Researcher: The binder covers a surface where exposed hydrophobic helix residues lie beside acidic side chains and loops. The target is a YkgJ family cysteine cluster protein from the TACK group.

The target sequence is: MSAPRARQEFVISDYIRVERLPGFSCIMCGECCRDRVIPLYEEDLKRLSDFRDFYEPTTELERYFTGALYKMKLREDGSCFFLDPDNKCRIYDRRPNTCRRYPFIVSDEFLLVSISCPGLVWDEESNPEQYKAPSKEISRAIGKVLGILEGEDPHD

The starting design, a three-helix minibinder of 68 residues, is: QNMYERIAEKLKKKHGSYIAVLELVDKEIDEYKEKLRKGQGKSDDIQYFIEHLQRLYNKALEAYKAEQ

In silico complex, binder last:
Amino acid sequence: MSAPRARQEFVISDYIRVERLPGFSCIMCGECCRDRVIPLYEEDLKRLSDFRDFYEPTTELERYFTGALYKMKLREDGSCFFLDPDNKCRIYDRRPNTCRRYPFIVSDEFLLVSISCPGLVWDEESNPEQYKAPSKEISRAIGKVLGILEGEDPHD
Amino acid sequence: QNMYERIAEKLKKKHGSYIAVLELVDKEIDEYKEKLRKGQGKSDDIQYFIEHLQRLYNKALEAYKAEQ
Repeated sequence: MSAPRARQEFVISDYIRVERLPGFSCIMCGECCRDRVIPLYEEDLKRLSDFRDFYEPTTELERYFTGALYKMKLREDGSCFFLDPDNKCRIYDRRPNTCRRYPFIVSDEFLLVSISCPGLVWDEESNPEQYKAPSKEISRAIGKVLGILEGEDPHD
Repeated sequence: QNMYERIAEKLKKKHGSYIAVLELVDKEIDEYKEKLRKGQGKSDDIQYFIEHLQRLYNKALEAYKAEQ
């Protein structure tokens, strides 16, 4: 077999860096509940302990990037196990932590907003303290992948 | 140490070679790309994971080349 080759960049994330989080009011579009890797942590599983068969193991690689042993099952059409046909989440009040922070990623170094979310209200403001941050290592990796933090070079 | 370098080293130790690591990562990238095509979705999380996997792939490739 030939020697392996560098892969080309092909995807640009819809996250942007902001100085202040815009407002957010979910319009039940269902977009964030399709084709997602939704990590599930111990506290999420306890909160949802009255449900069954909604999760599956993460892959080895997913585990490195999320720190989670489990993730939400997706249906064959890619929709989240808990997404109803009317695009409403059956467990909205009890959502996993990942779903509670979407469309935002909050860290002590940056604030990010997914511009794909149609529920954003740009002339309002959200309180970043209401959102649970990823771990510091994962937050920094996110910032580097998205080009917000320097240090793509191993010598940084 | 870069996070992707640490992960690549752990995977190399577990899987035996950087070639095995590159094959593992390449396969998972292709599986995620297939999910995007099938779902026709614009999930930020799927795109984000592909970007992580590509960075991991490139760090594993650098390490492979350093052994040559």

Modeller: Every structure and binding outcome discussed here is computed, not measured. Each step is compared with the incumbent, the best design so far.

Researcher: Take K33E with L56F. In binder helix 2, K33 lies against target F10 and near the like-charged target R7. In helix 3, L56 touches target F65. What happens?

Modeller: Predicted binding is weaker, and the variant cannot be placed reliably. Glutamate might have suited R7, so the bulkier phenylalanine could be crowding F65, but the two mutations are not separated.

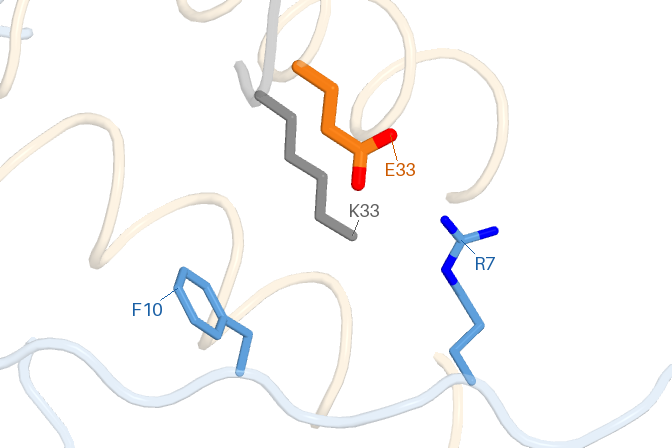
K33E is shown by target R7 and F10, with the old side chain gray, the new one orange and target residues blue. These views use one predicted model apiece and draw its polar contacts as dashes; a bond that most other predictions lack is treated as absent in the text.

Researcher: What about L24Y with E28L, in helix 2? L24 contacts target L61, while E28 hydrogen-bonds to target T59, touches target L61 and sits near the acidic E62.

Modeller: The pair is computed to be unfavorable, with no dependable binding geometry. Leucine cannot make the hydrogen bond and tyrosine needs more room; either might outweigh relief from charge repulsion.

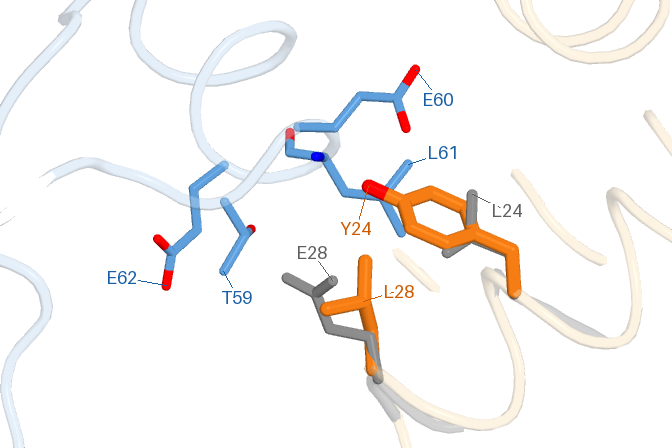
E28L and L24Y are laid onto the earlier pose beside target T59, E60, L61 and E62.

Researcher: And F49H alone? From helix 3, F49 rests against target V37, F65 and T66.

Modeller: This is a poorer predicted binder, and its placement is uncertain. Histidine keeps a ring but is more polar, which probably suits this largely hydrophobic patch badly.

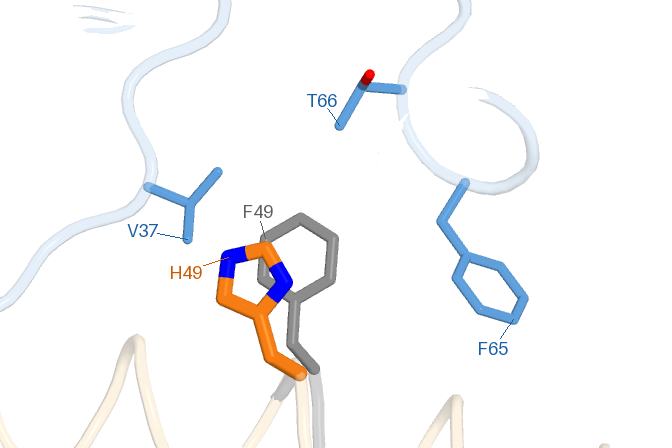
F49H is laid onto the earlier pose among target V37, F65 and T66.

Researcher: How do L11E and D26L fare? L11, in helix 1, nestles against target E60, L61 and Y64. D26, in helix 2, forms a salt bridge with target R7.

Modeller: They are predicted to diminish binding, and no clear pose emerges. One puts an acid beside target E60 and the other removes a salt bridge, so either could be responsible. The start remains the incumbent.

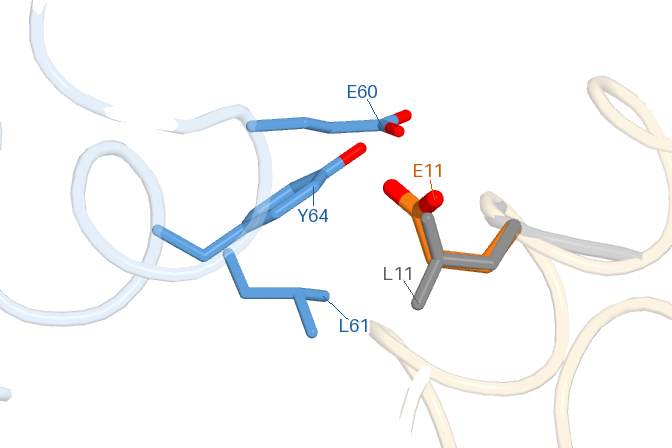
L11E is laid onto the earlier pose by target E60, L61 and Y64.

Researcher: Consider V25M with S43D. V25, in helix 2, grazes target L61. S43, in the loop before helix 3, touches target D35 and hydrogen-bonds to its backbone.

Modeller: The modelled interface deteriorates, leaving no trustworthy contacts to read. Aspartate may repel target D35, or methionine may be too long for its space.

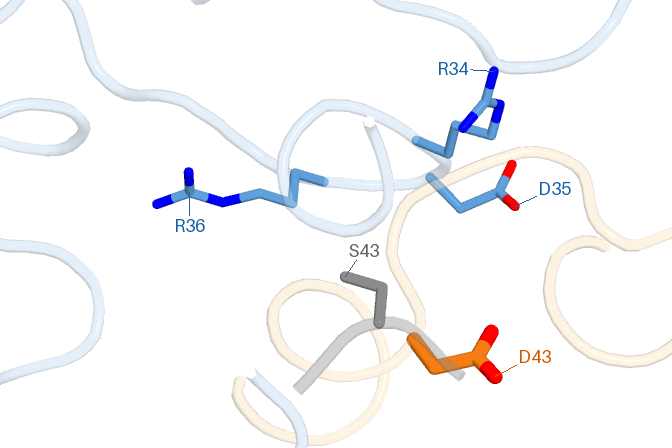
S43D is laid onto the earlier pose near target R34, D35 and R36.

Researcher: What of Q47K with Y48M, in helix 3? Q47 only brushes target I12, S13 and D14, and Y48 has no consistent partner on the target.

Modeller: Predicted binding is far stronger, and this variant becomes the incumbent. K47 lies against target V11 and D14, forming a salt bridge with the latter, while M48 contacts target S13 and Y15. Elsewhere, binder K33 gains a hydrogen bond to the target's E9 backbone, binder D44 gains one to target Y102, and binder I50 reaches target V11. A complementary charge and a flexible hydrophobic neighbour plausibly fit this stretch better, though neither mutation can take the credit alone.

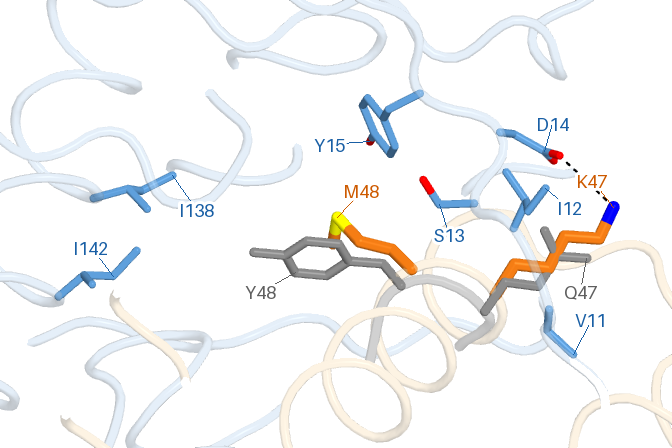
Q47K and Y48M are shown with target V11 through Y15, I138 and I142.

Researcher: Now R6K with D30E. In the incumbent, R6 in helix 1 forms a salt bridge with target E152, and D30 in helix 2 forms one with target R5.

Modeller: Predicted binding is about the same, so neither is kept. K6 touches target E152, hydrogen-bonds to its backbone and pairs with target D153, while E30 pairs with target R7. Binder K33 loses its bond to target E9, and binder L56 leaves target F65. Both charges are preserved, so the salt bridges may simply trade equivalent partners.

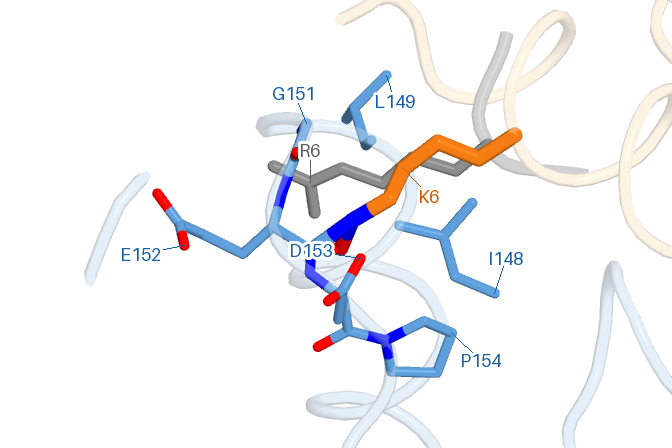
R6K is shown near target E152, D153 and their neighbours.

Researcher: What does R6A do, given that salt bridge from R6 to target E152?

Modeller: It is computed to be neutral, and the incumbent stands. Alanine makes no lasting target contact, suggesting that the bridge contributes little, as is common for exposed charge pairs.

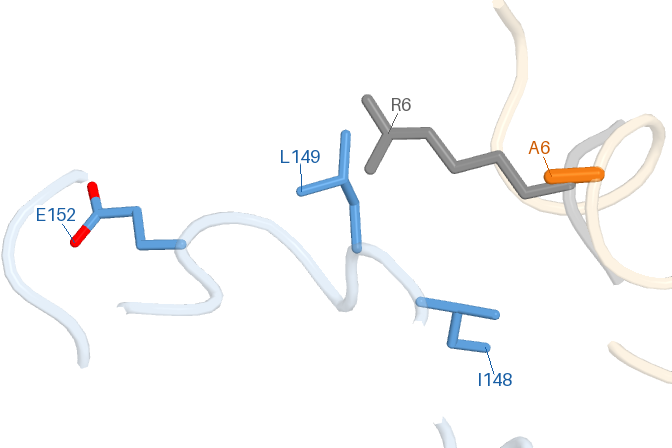
R6A is shown with target I148, L149 and E152.

Researcher: And Q1V? At the binder's N-terminus, Q1 just skims target E152.

Modeller: The variant is neither a better nor a poorer predicted binder, and is not retained. Valine finds no steady partner. The K33 bond to target E9 and binder E51's contact with target F10 lapse, apparently at little cost.

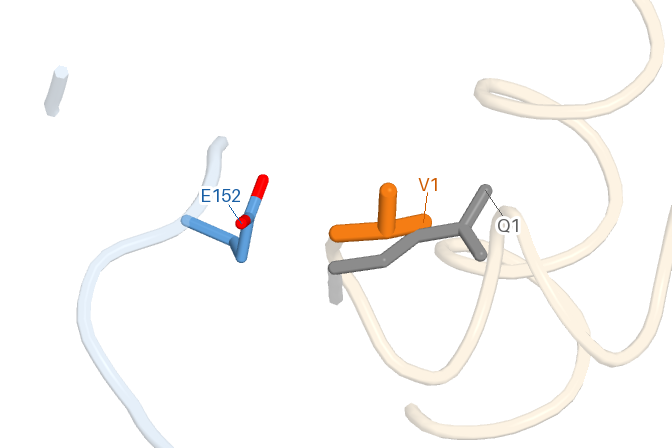
Q1V is shown beside target E152.

Researcher: What happens with L11Y, where the helix 1 leucine meets target E60, L61 and Y64?

Modeller: The modelled interface deteriorates sharply, and the binder has no reliable position. This single mutation suggests that the site fits a compact aliphatic side chain and cannot accommodate a large ring with a polar tip.

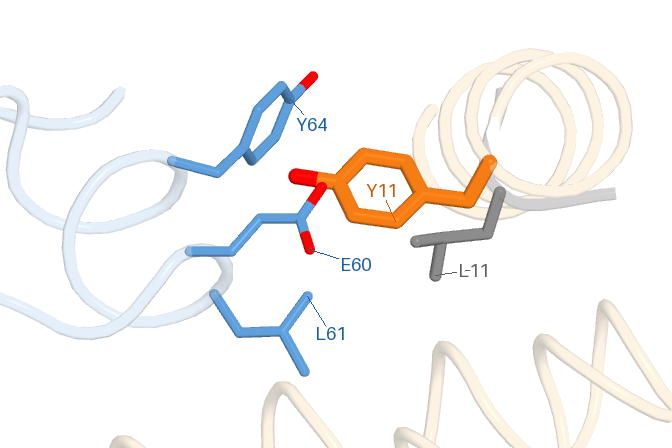
L11Y is shown against target E60, L61 and Y64.

Researcher: How about E23D? In helix 2, E23 makes no sustained contact with the target.

Modeller: Predicted binding is essentially unchanged, and E23 stays. Aspartate also remains clear of the interface, where shortening a side chain while keeping its charge presumably goes unnoticed.

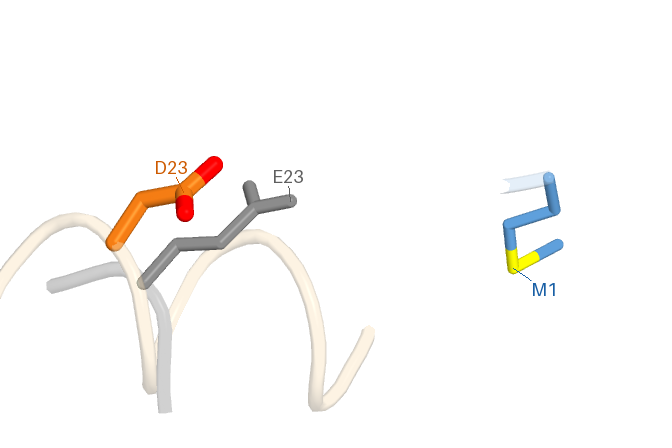
E23D is shown with target M1.

Researcher: Take D44G with L56D, in helix 3. D44 touches target D14 and Y15, hydrogen-bonds to target Y102 and S114, and forms a salt bridge with target R36. L56 leans on target F65.

Modeller: Together they are predicted to diminish binding greatly, with no credible pose. Glycine removes a polar network and may loosen the helix, while aspartate puts a charge against an aromatic ring. Either could explain the loss.

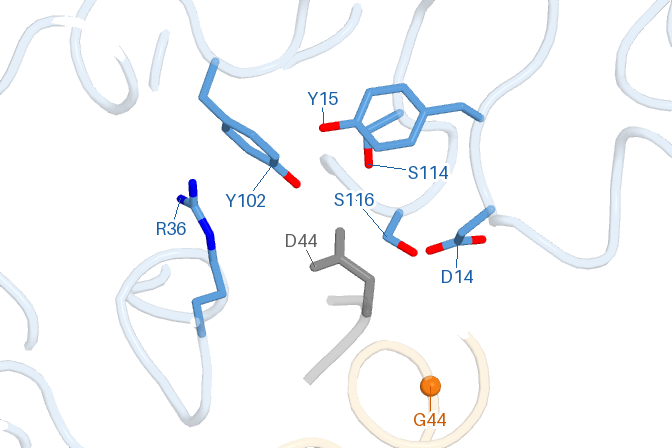
D44G is shown among target D14, Y15, R36, Y102, S114 and S116.

Researcher: What about R6V with K42R? R6 pairs with target E152, and the binder's loop residue K42 has only glancing contact with target D14, E31 and S116.

Modeller: The modelled interface holds level, so the incumbent remains. V6 has no steady contact, and R42 settles against target E31. Binder K47 gains target S13, while binder K33 and Q54 lose their links to target E9 and V11, respectively. These look like minor exchanges.

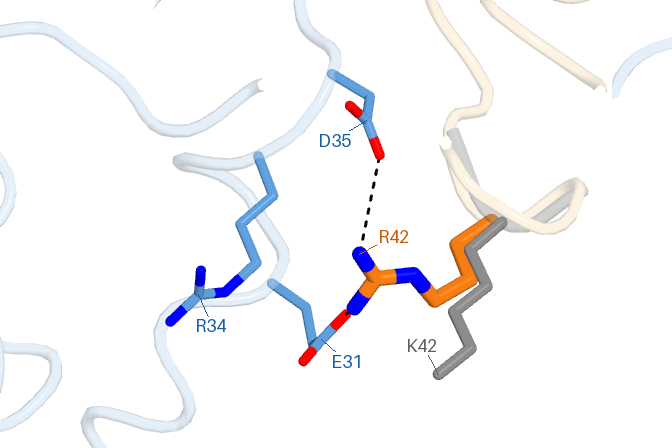
K42R is shown near target E31, R34 and D35.

Researcher: And I7V with K14H, in helix 1? I7 contacts target Y64 and F65, while K14 lies along target E60 in a salt bridge.

Modeller: There is no appreciable change in predicted binding, and neither is carried forward. V7 keeps only Y64, and H14 scarcely reaches E60. Binder H15 now rests on target E60, and binder D45 gains contact and a backbone hydrogen bond with target V37. Those gains may offset the losses, which extend to contacts of binder K33, M48 and E51.

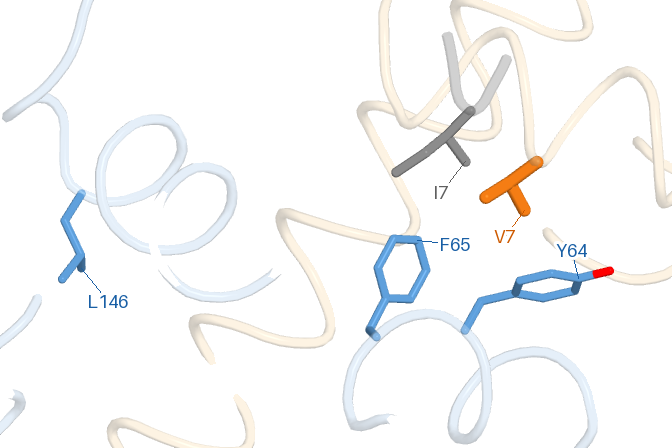
I7V is shown with target Y64, F65 and L146.

Researcher: How does L11R fare, replacing the leucine that sits against target E60, L61 and Y64?

Modeller: It gives a much poorer predicted binder whose pose is unresolved. Arginine could in principle pair with E60, but the likelier need is a snug hydrophobic fit against target L61 and Y64. That agrees with the tyrosine and glutamate variants too.

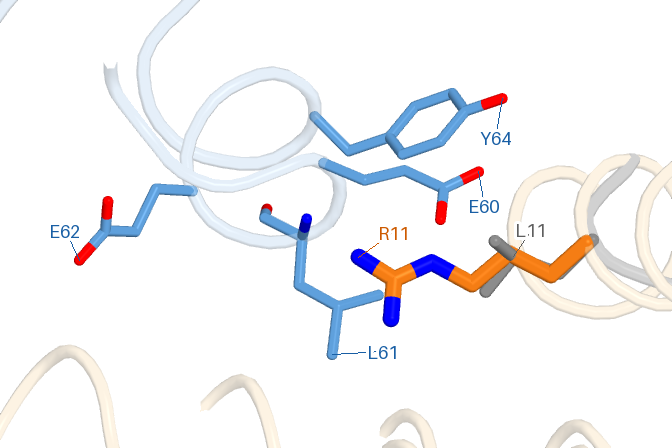
L11R is laid onto the earlier pose by target E60, L61, E62 and Y64.

Researcher: What does G39A do? At the end of helix 2, G39 makes only faint contact with target D35.

Modeller: It is predicted to boost binding and joins the incumbent. Alanine rests against D35, and binder D45 touches target V37 and hydrogen-bonds to its backbone. Binder K33, M48 and Q54 lose links to target E9, S13 and V11, respectively. The added methyl may fill a small gap and steady the helix. The D45 contacts also appear in a neutral step, so they are unlikely to be the whole explanation.

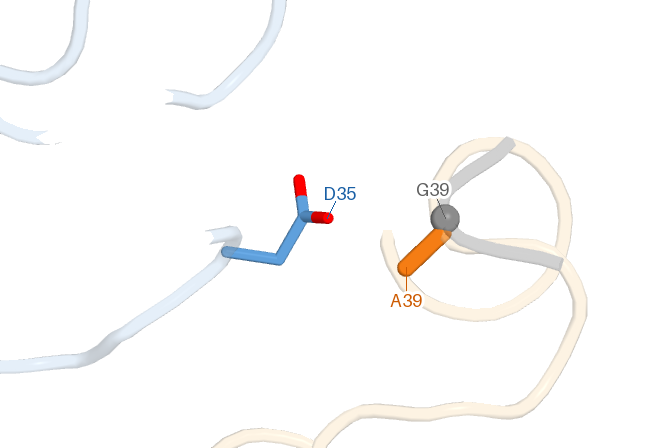
G39A is shown beside target D35.

Researcher: Consider F49M with L61M, in helix 3. F49 contacts target V37, E62, F65 and T66. The binder's own L61 lies against target P4, R5 and A6.

Modeller: The modelled interface improves, and both mutations are kept. The pose shifts: M49 retains target E62 and F65, while M61 has no steady contact. Binder I19 and L22 leave target P4, and binder D26 loses its bridge to target R7. In return, binder R6 pairs with target E137, binder D44 touches target S13, and binder K47 hydrogen-bonds to the target's I12 backbone. Methionine at 49 stays hydrophobic, unlike histidine, and its flexibility may let the binder reseat, but its effect cannot be separated from that of L61M.

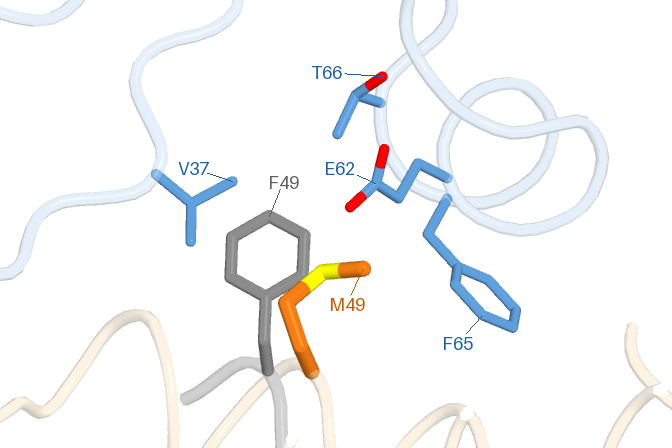
F49M is shown among target V37, E62, F65 and T66.

Researcher: Which design is best overall?

Modeller: The one carrying G39A, Q47K, Y48M, F49M and L61M. It is a far better predicted binder than the start, with a confidently modelled interface.

Its sequence is: QNMYERIAEKLKKKHGSYIAVLELVDKEIDEYKEKLRKAQGKSDDIKMMIEHLQRLYNKAMEAYKAEQ

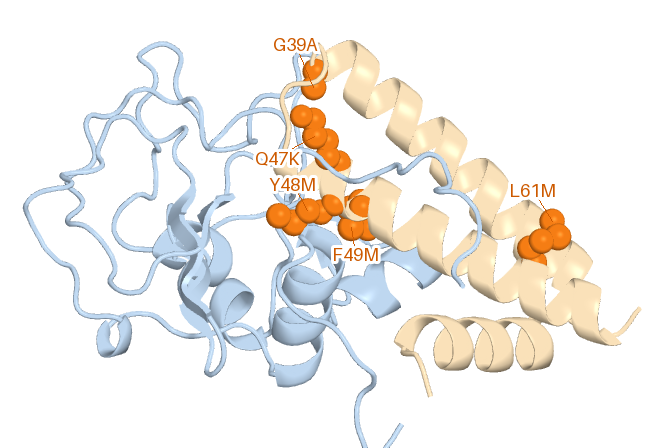
The final complex is shown with the target pale blue, the binder pale orange and side chains that differ from the start as orange spheres.

Researcher: So what does this target want from a binder?

Modeller: The predictions favor hydrophobic cover over target L61, Y64 and F65, supplied by binder residues including I7, L11, L24, M49, L53 and L56. The clearest preferences are leucine at 11 and a nonpolar side chain at 49. Around that patch, binder H15, E28 and Y32 hydrogen-bond to target E60, T59 and E62, respectively.

By target D35 through V37, they favor alanine over glycine at binder 39, with S43 and D45 making backbone hydrogen bonds. They also favor lysine at 47 together with methionine at 48, which in the final pose reach the target's I12 backbone and its hydrophobic V145 and L146. Binder positions 1, 6 and 23 tolerate the mutations tried.

The predictions argue against aromatic or charged residues at 11 and histidine at 49. Less certainly, since the evidence comes from paired mutations, they discourage acids at 43 or 56 and giving up the polar contacts of E28 or D44.